Student: The target is a DUF1858 domain-containing protein from Desulfobacterales.

Target sequence: MNSIKQNDITPDMTVLDIIGKYRETEAVFKRYDAAAGECICCNALFETVKEISEKYEIDLQEILRDLHSAISGPG

Starting minibinder: EETEEELIEEIEEMLEEMGIDEDEEEEDNLATFAYRKLRKFLKKNKNPKRRRRTLRKLLKFLKKVKEAQN

Predicted starting complex, target first:
């Protein structure tokens, strides 16, 4: 289940770091707002992906996969 | 080790050096966006340790942005 990432997004990057590099990833975090019960980009902007997965009980590998999909593009 | 006030001053100085105007809207500059979100975070979170950690993360981000401009 631990697929190879393209080194672009890691669990220790903050939400801010990620959307700063890849603006399209903001939409991914917005999709998880319902599960979190609040706006992640508003309330957890400075937390790492690992930290938000723990805080909001989001599957870490699932959100990382979604983030990588957003930046890879369909091609 | 730095106090919350010291961190805020450093952040404000960096924003000023970068030419950030408070009239800039949310999408023109990522630093402006992040600072606005920092203010919202501080309104909601009263834990001093979390507030300082968050301030340090924004400062680190701004330093990266400033260095990338050079």
């Amino acid at each position: 289940m631990n697929s190879i990432k393209q080194n672009d997004i890691t669990p220790d990057m903050t939400v801010l770091d990620i959307i700063g590099k890849y603006r399209e990833t903001e939409a991914v975090f917005k999709r998880y707002d319902a599960a979190a019960g609040e706006c992640i980009c508003c309330n957890a902007l400075f937390e790492t992906v690992k930290e938000i997965s723990e805080k909001y009980e989001i599957d870490l590998q699932e959100i990382l996969r979604d983030l990588h999909s957003a930046i890879s593009g369909p091609g | 080790e730095e106090t919350e006030e010291e961190l805020i001053e450093e952040i404000e100085e960096m924003l000023e050096e970068m030419g950030i105007d408070e009239d800039e809207e949310e999408e023109d500059n990522l630093a402006t966006f992040a600072y606005r979100k920092l203010r919202k975070f501080l309104k909601k979170n009263k834990n001093p340790k979390r507030r300082r950690r968050t301030l340090r993360k924004l400062l680190k981000f701004l330093k990266k942005v400033k260095e990338a401009q050079n």

Tutor: All the structures and binding effects we discuss are computed predictions, not measurements.

Student: The first step pairs F33→L in the binder's helix 2 with F61→E in helix 3. F33 rests against target I19 and L45, and F61 against target L16. Is the pair deleterious to binding?

Tutor: Yes, it is predicted to be deleterious. The variant has no reliable bound pose, so its contacts are unknown. Shrinking one hydrophobic side chain and putting a charge beside a target leucine could each hurt, but this step cannot separate them. The starting design remains our template, the best design so far, on which each new mutation is made.

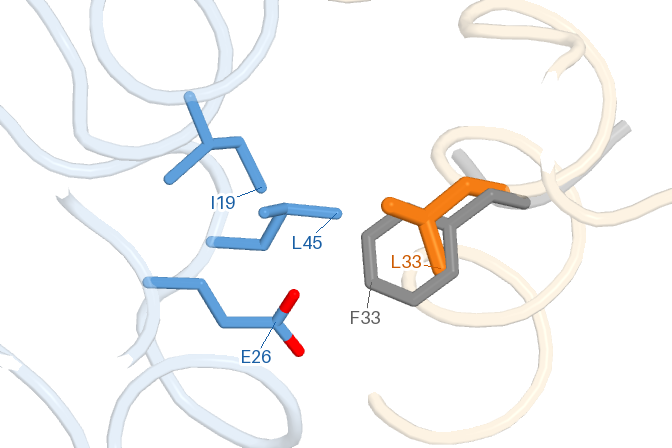
F33→L overlaid on the earlier pose near target I19, E26 and L45, with the old side chain gray, the new one orange and target residues blue. Here and below, any dashes link polar atoms that lie close in one sampled model; the text follows the consensus of the predictions, so the two can differ.

Student: Binder A34, in helix 2, touches target L16. What happens to binding when the binder carries A34→Y?

Tutor: Predicted binding deteriorates, and the template keeps its alanine. No convincing complex emerges. Probably a spot that suits a methyl group has too little room for a tyrosine ring.

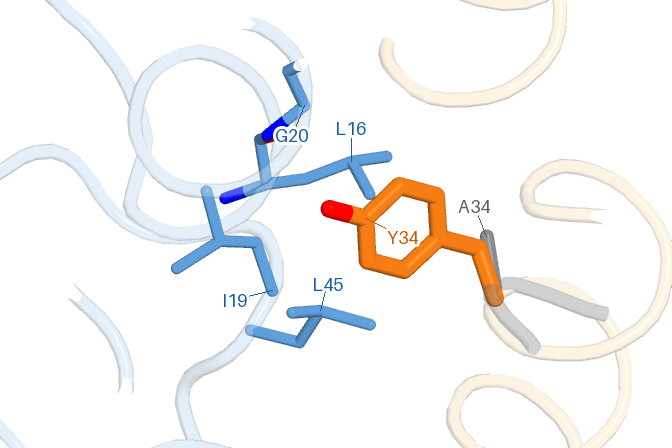
A34→Y overlaid on the earlier pose, with target L16, I19, G20 and L45.

Student: In helix 3, binder K57 lies against target F46 and hydrogen-bonds to its backbone. Is the K57→R variant worse at binding than the template?

Tutor: No, it is predicted to be far better. R57 keeps the backbone hydrogen bond, packs against target T14 and forms a salt bridge with target E51. Elsewhere, binder K37 gains contact with target F46, while binder L30 loses target G20. Arginine's broad guanidinium group has several hydrogen-bond donors, which probably lets it serve the backbone and the carboxylate at once. This variant becomes the template.

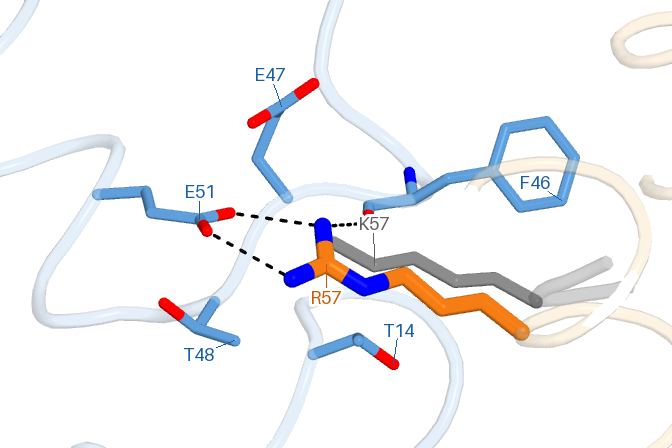
K57→R with target T14, F46, E47, T48 and E51.

Student: Binder K60, further along helix 3, just grazes target D17. Is binding diminished in the K60→R variant?

Tutor: No, modelled binding is about the same. R60 forms a salt bridge with D17, but an exposed ion pair may barely repay the cost of displacing water and restraining a flexible side chain. The template keeps K60.

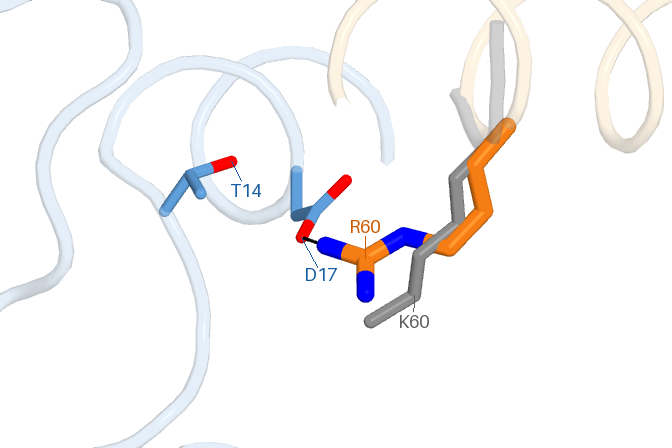
K60→R with target T14 and D17.

Student: In the current template, helix 2's F33 packs against target L45. Suppose F33→I is introduced. What happens to binding?

Tutor: Predicted binding decreases sharply. I33 only brushes target R23, and binder K37 loses its packing against target C42 and F46. Isoleucine is hydrophobic too, but it is shorter and branches near the backbone. The ring's reach seems necessary to meet L45, and may help keep K37 seated. F33 stays.

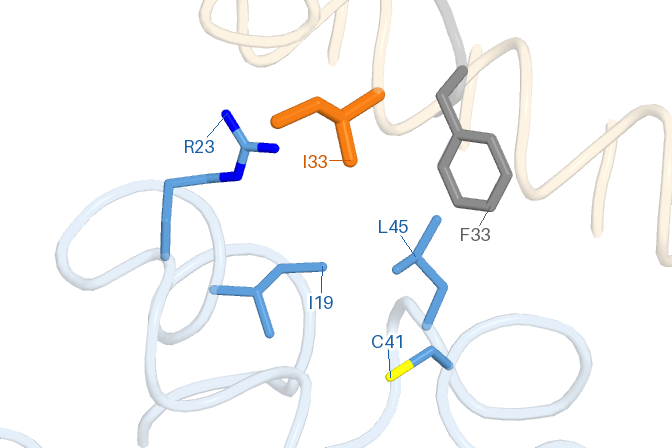
F33→I with target I19, R23, C41 and L45.

Student: Binder Q69, at the end of helix 3, has no lasting contact with the target. Is Q69→M deleterious to binding?

Tutor: No, it is neutral in the prediction. Methionine finds no partner either, so its added hydrophobicity presumably has nothing to act on. The mutation is not kept.

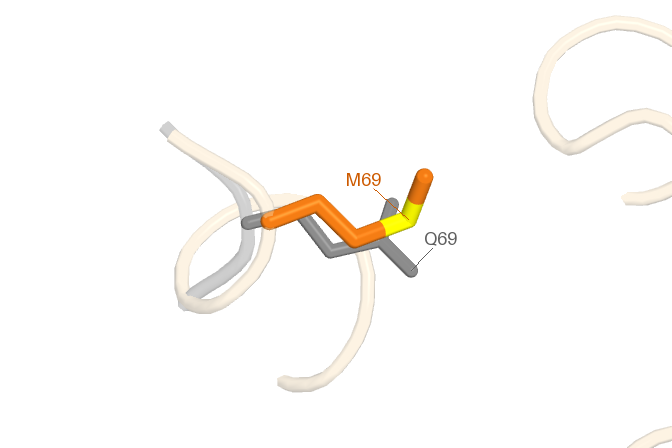
Q69→M, with no target residue near enough to draw.

Student: Binder loop residues E27 and N29 don't engage the target steadily. What happens to binding with E27→D and N29→S together?

Tutor: Binding is expected to stay level. Neither replacement engages the target, and the loop keeps its charge and polar character, which may be why so little changes. The template is unchanged.

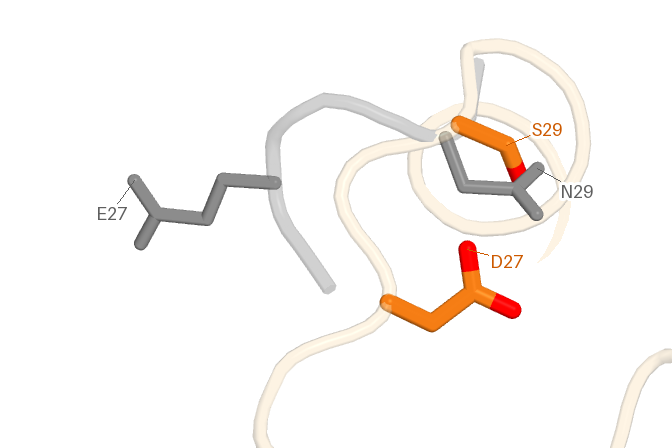
E27→D and N29→S, with the old binder overlaid on the new pose and no target residue near enough to draw.

Student: Binder L38 in helix 2 sits against target F46, and binder R53 in helix 3 skims target E51. Is the variant with L38→W and R53→N worse than the template?

Tutor: Yes, far worse in predicted binding, so both are dropped. W38 still meets F46, but N53 has no stable contact. Binder L30 trades target L16 and I19 for G20, binder K37 loses target C42, and binder R50 comes near the similarly charged target K55. The bulky indole may push the binder out of register, though the loss of R53's charge could also contribute.

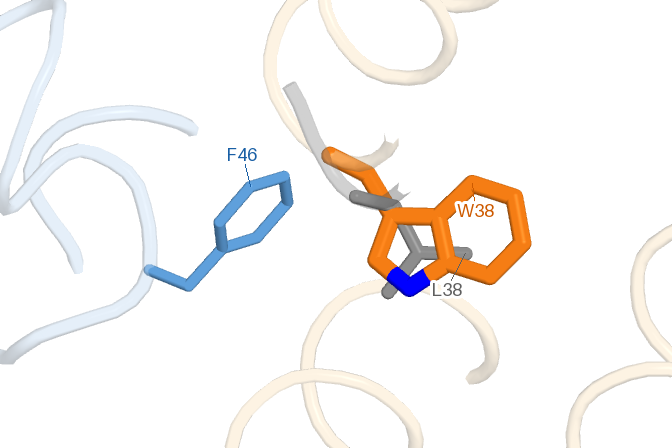
L38→W with target F46.

Student: Binder K37 in helix 2 lies across target C42, L45 and F46, while binder E67 in helix 3 has no regular target partner. Is binding diminished with K37→R and E67→A?

Tutor: No, computed binding is undiminished, though no better. R37 keeps the same packing and adds a hydrogen bond to the backbone of C42, while A67 stays uninvolved. Lysine and arginine both have long aliphatic stems, and that shared feature may matter more here than the extra bond. Neither mutation is carried forward.

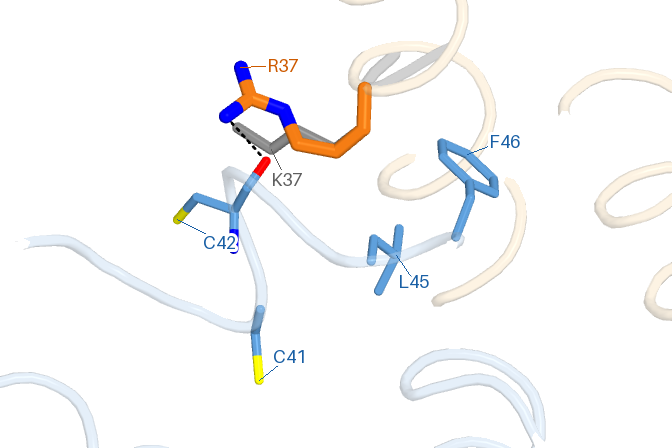
K37→R with target C41, C42, L45 and F46.

Student: Binder T32 is in helix 2 but makes no persistent target contact. If T32→A is introduced, what happens to binding?

Tutor: Predicted binding stays put. A32 makes no such contact either, suggesting that this side chain contributes little despite being next to F33. The template retains T32.

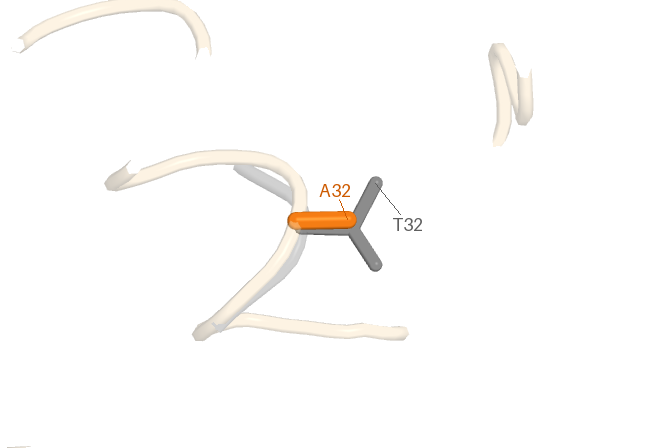
T32→A, with no target residue within drawing range.

Student: In helix 2, binder F33 touches target L45, and binder K37 spans target C42, L45 and F46. Is F33→L with K37→L deleterious?

Tutor: Yes, strongly deleterious by the prediction. L33 has no stable contact, and L37 reaches only L45. Other contacts appear: binder A34 with target F46, binder F61 with target G20, and a salt bridge from binder K64 to target D17. They apparently cannot make up for the packing lost by the shorter side chains. Neither mutation can be blamed alone, and both are discarded.

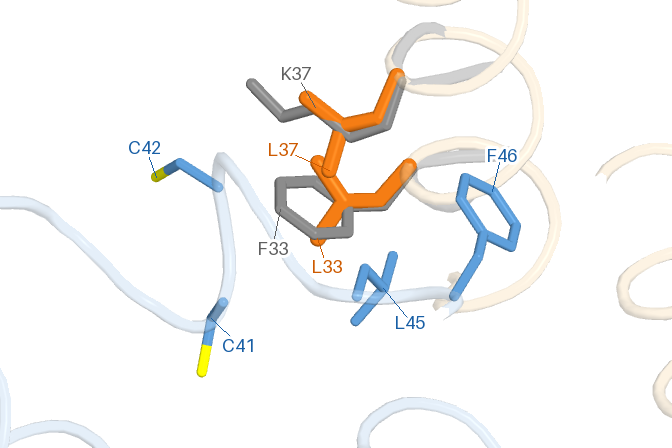
K37→L and F33→L with target C41, C42, L45 and F46.

Student: Binder L58 in helix 3 also leans on target F46. What happens when the binder carries L58→M?

Tutor: Modelled binding stays level. M58 still packs against F46, although binder K37 loses its contact with that residue. Flexible, nonpolar methionine seems an adequate substitute, but the template keeps leucine.

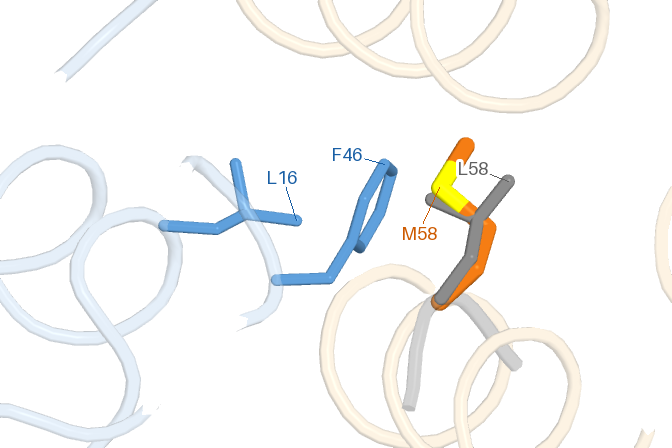
L58→M with target L16 and F46.

Student: Binder E1, at the N-terminus, and N45, in the loop between helices 2 and 3, have no steady hold on the target. Is the variant with E1→S and N45→S worse than the template?

Tutor: No, it is predicted to bind better, and it becomes the template. Neither serine makes a lasting target contact, so the contacts don't explain the gain, and we cannot tell which mutation is responsible.

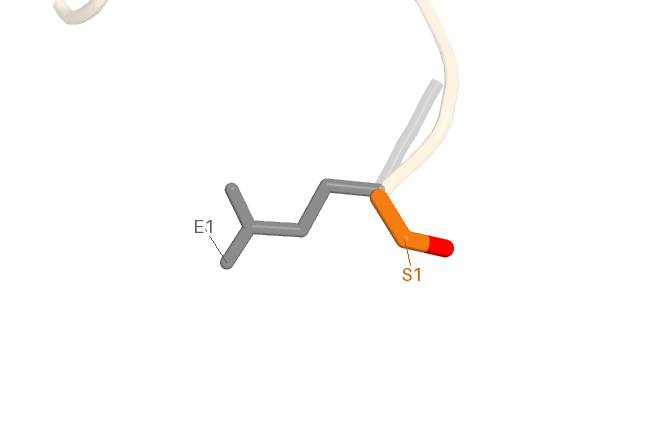
E1→S, with no target residue close enough to show.

Student: Back in helix 2, binder L38 packs against target F46. Is binding diminished in the L38→R variant?

Tutor: Yes, predicted binding is greatly diminished, and there is no trustworthy pose to inspect. A likely reason is the cost of burying a long, charged side chain where a compact nonpolar one fits. The earlier tryptophan variant is also consistent with a need for a close fit. L38 stays.

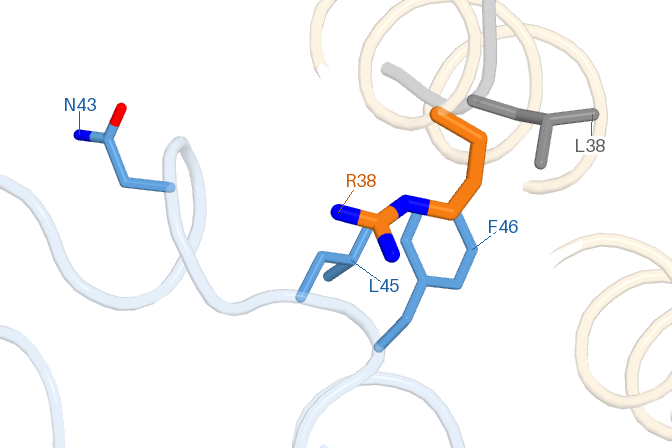
L38→R overlaid on the earlier pose, with target N43, L45 and F46.

Student: In helix 3, binder F61 rests on target L16, and binder K64 makes glancing contact with target D17. Suppose F61→I and K64→R go in together. What happens to binding?

Tutor: Computed binding decreases steeply, with no dependable bound arrangement, and the template stands. Both variants that replace F61 fare worse, which suggests its ring matters against L16. Each carries another mutation, however, so that remains an inference.

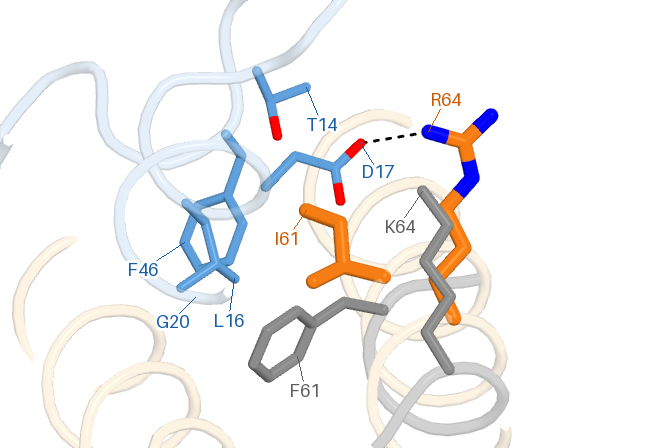
F61→I and K64→R with target T14, L16, D17, G20 and F46.

Student: Binder L30, at the start of helix 2, nestles against target L16 and I19. Is L30→E deleterious to binding?

Tutor: Yes, it is predicted to be severely deleterious. E30 only grazes target G20, and binder K37 loses target C42. A carboxylate is probably a poor match for the nonpolar surface that leucine covers. The template keeps L30.

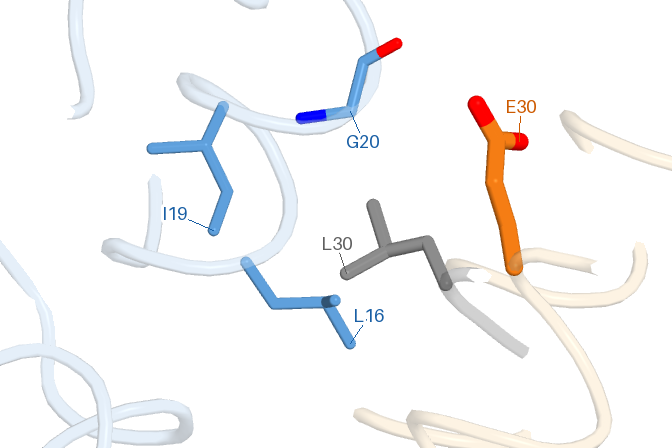
L30→E with target L16, I19 and G20.

Student: Which design is best overall?

Tutor: The one carrying E1→S, N45→S and K57→R, which is predicted to bind far better than the starting design.

Final sequence: SETEEELIEEIEEMLEEMGIDEDEEEEDNLATFAYRKLRKFLKKSKNPKRRRRTLRRLLKFLKKVKEAQN

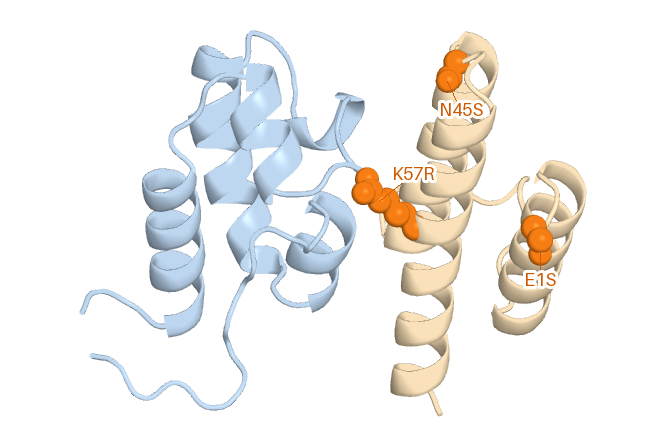
The whole final complex, with the target pale blue, the binder pale orange and the side chains changed by E1→S, N45→S and K57→R as orange spheres.

Student: So what does this target want from a binder?

Tutor: The predictions favor well-fitted nonpolar packing over target L16, I19, L45 and F46. From the binder's helix 2, L30 covers L16 and I19, aromatic F33 reaches L45, and small A34 fits against L16 and F46. Position 37 suits a long lysine or arginine lying across target C42, L45 and F46. Binder L38, T54 and L58 gather around target F46, with methionine tolerated at 58, and binder F61 probably needs its ring to cover target L16.

Among polar contacts, they favor arginine at binder position 57, where it joins the backbone of target F46 to the side chain of target E51. Binder R50 also pairs with target E47, though neither it nor T54 is varied here. An added salt bridge or hydrogen bond elsewhere need not improve predicted binding.

They disfavor charge at binder positions 30 and 38, bulk at 34 and possibly 38, and shorter side chains at 33 and possibly 37 and 61. Hydrophobicity alone does not seem enough: each side chain also needs the size and shape to fit its part of the target.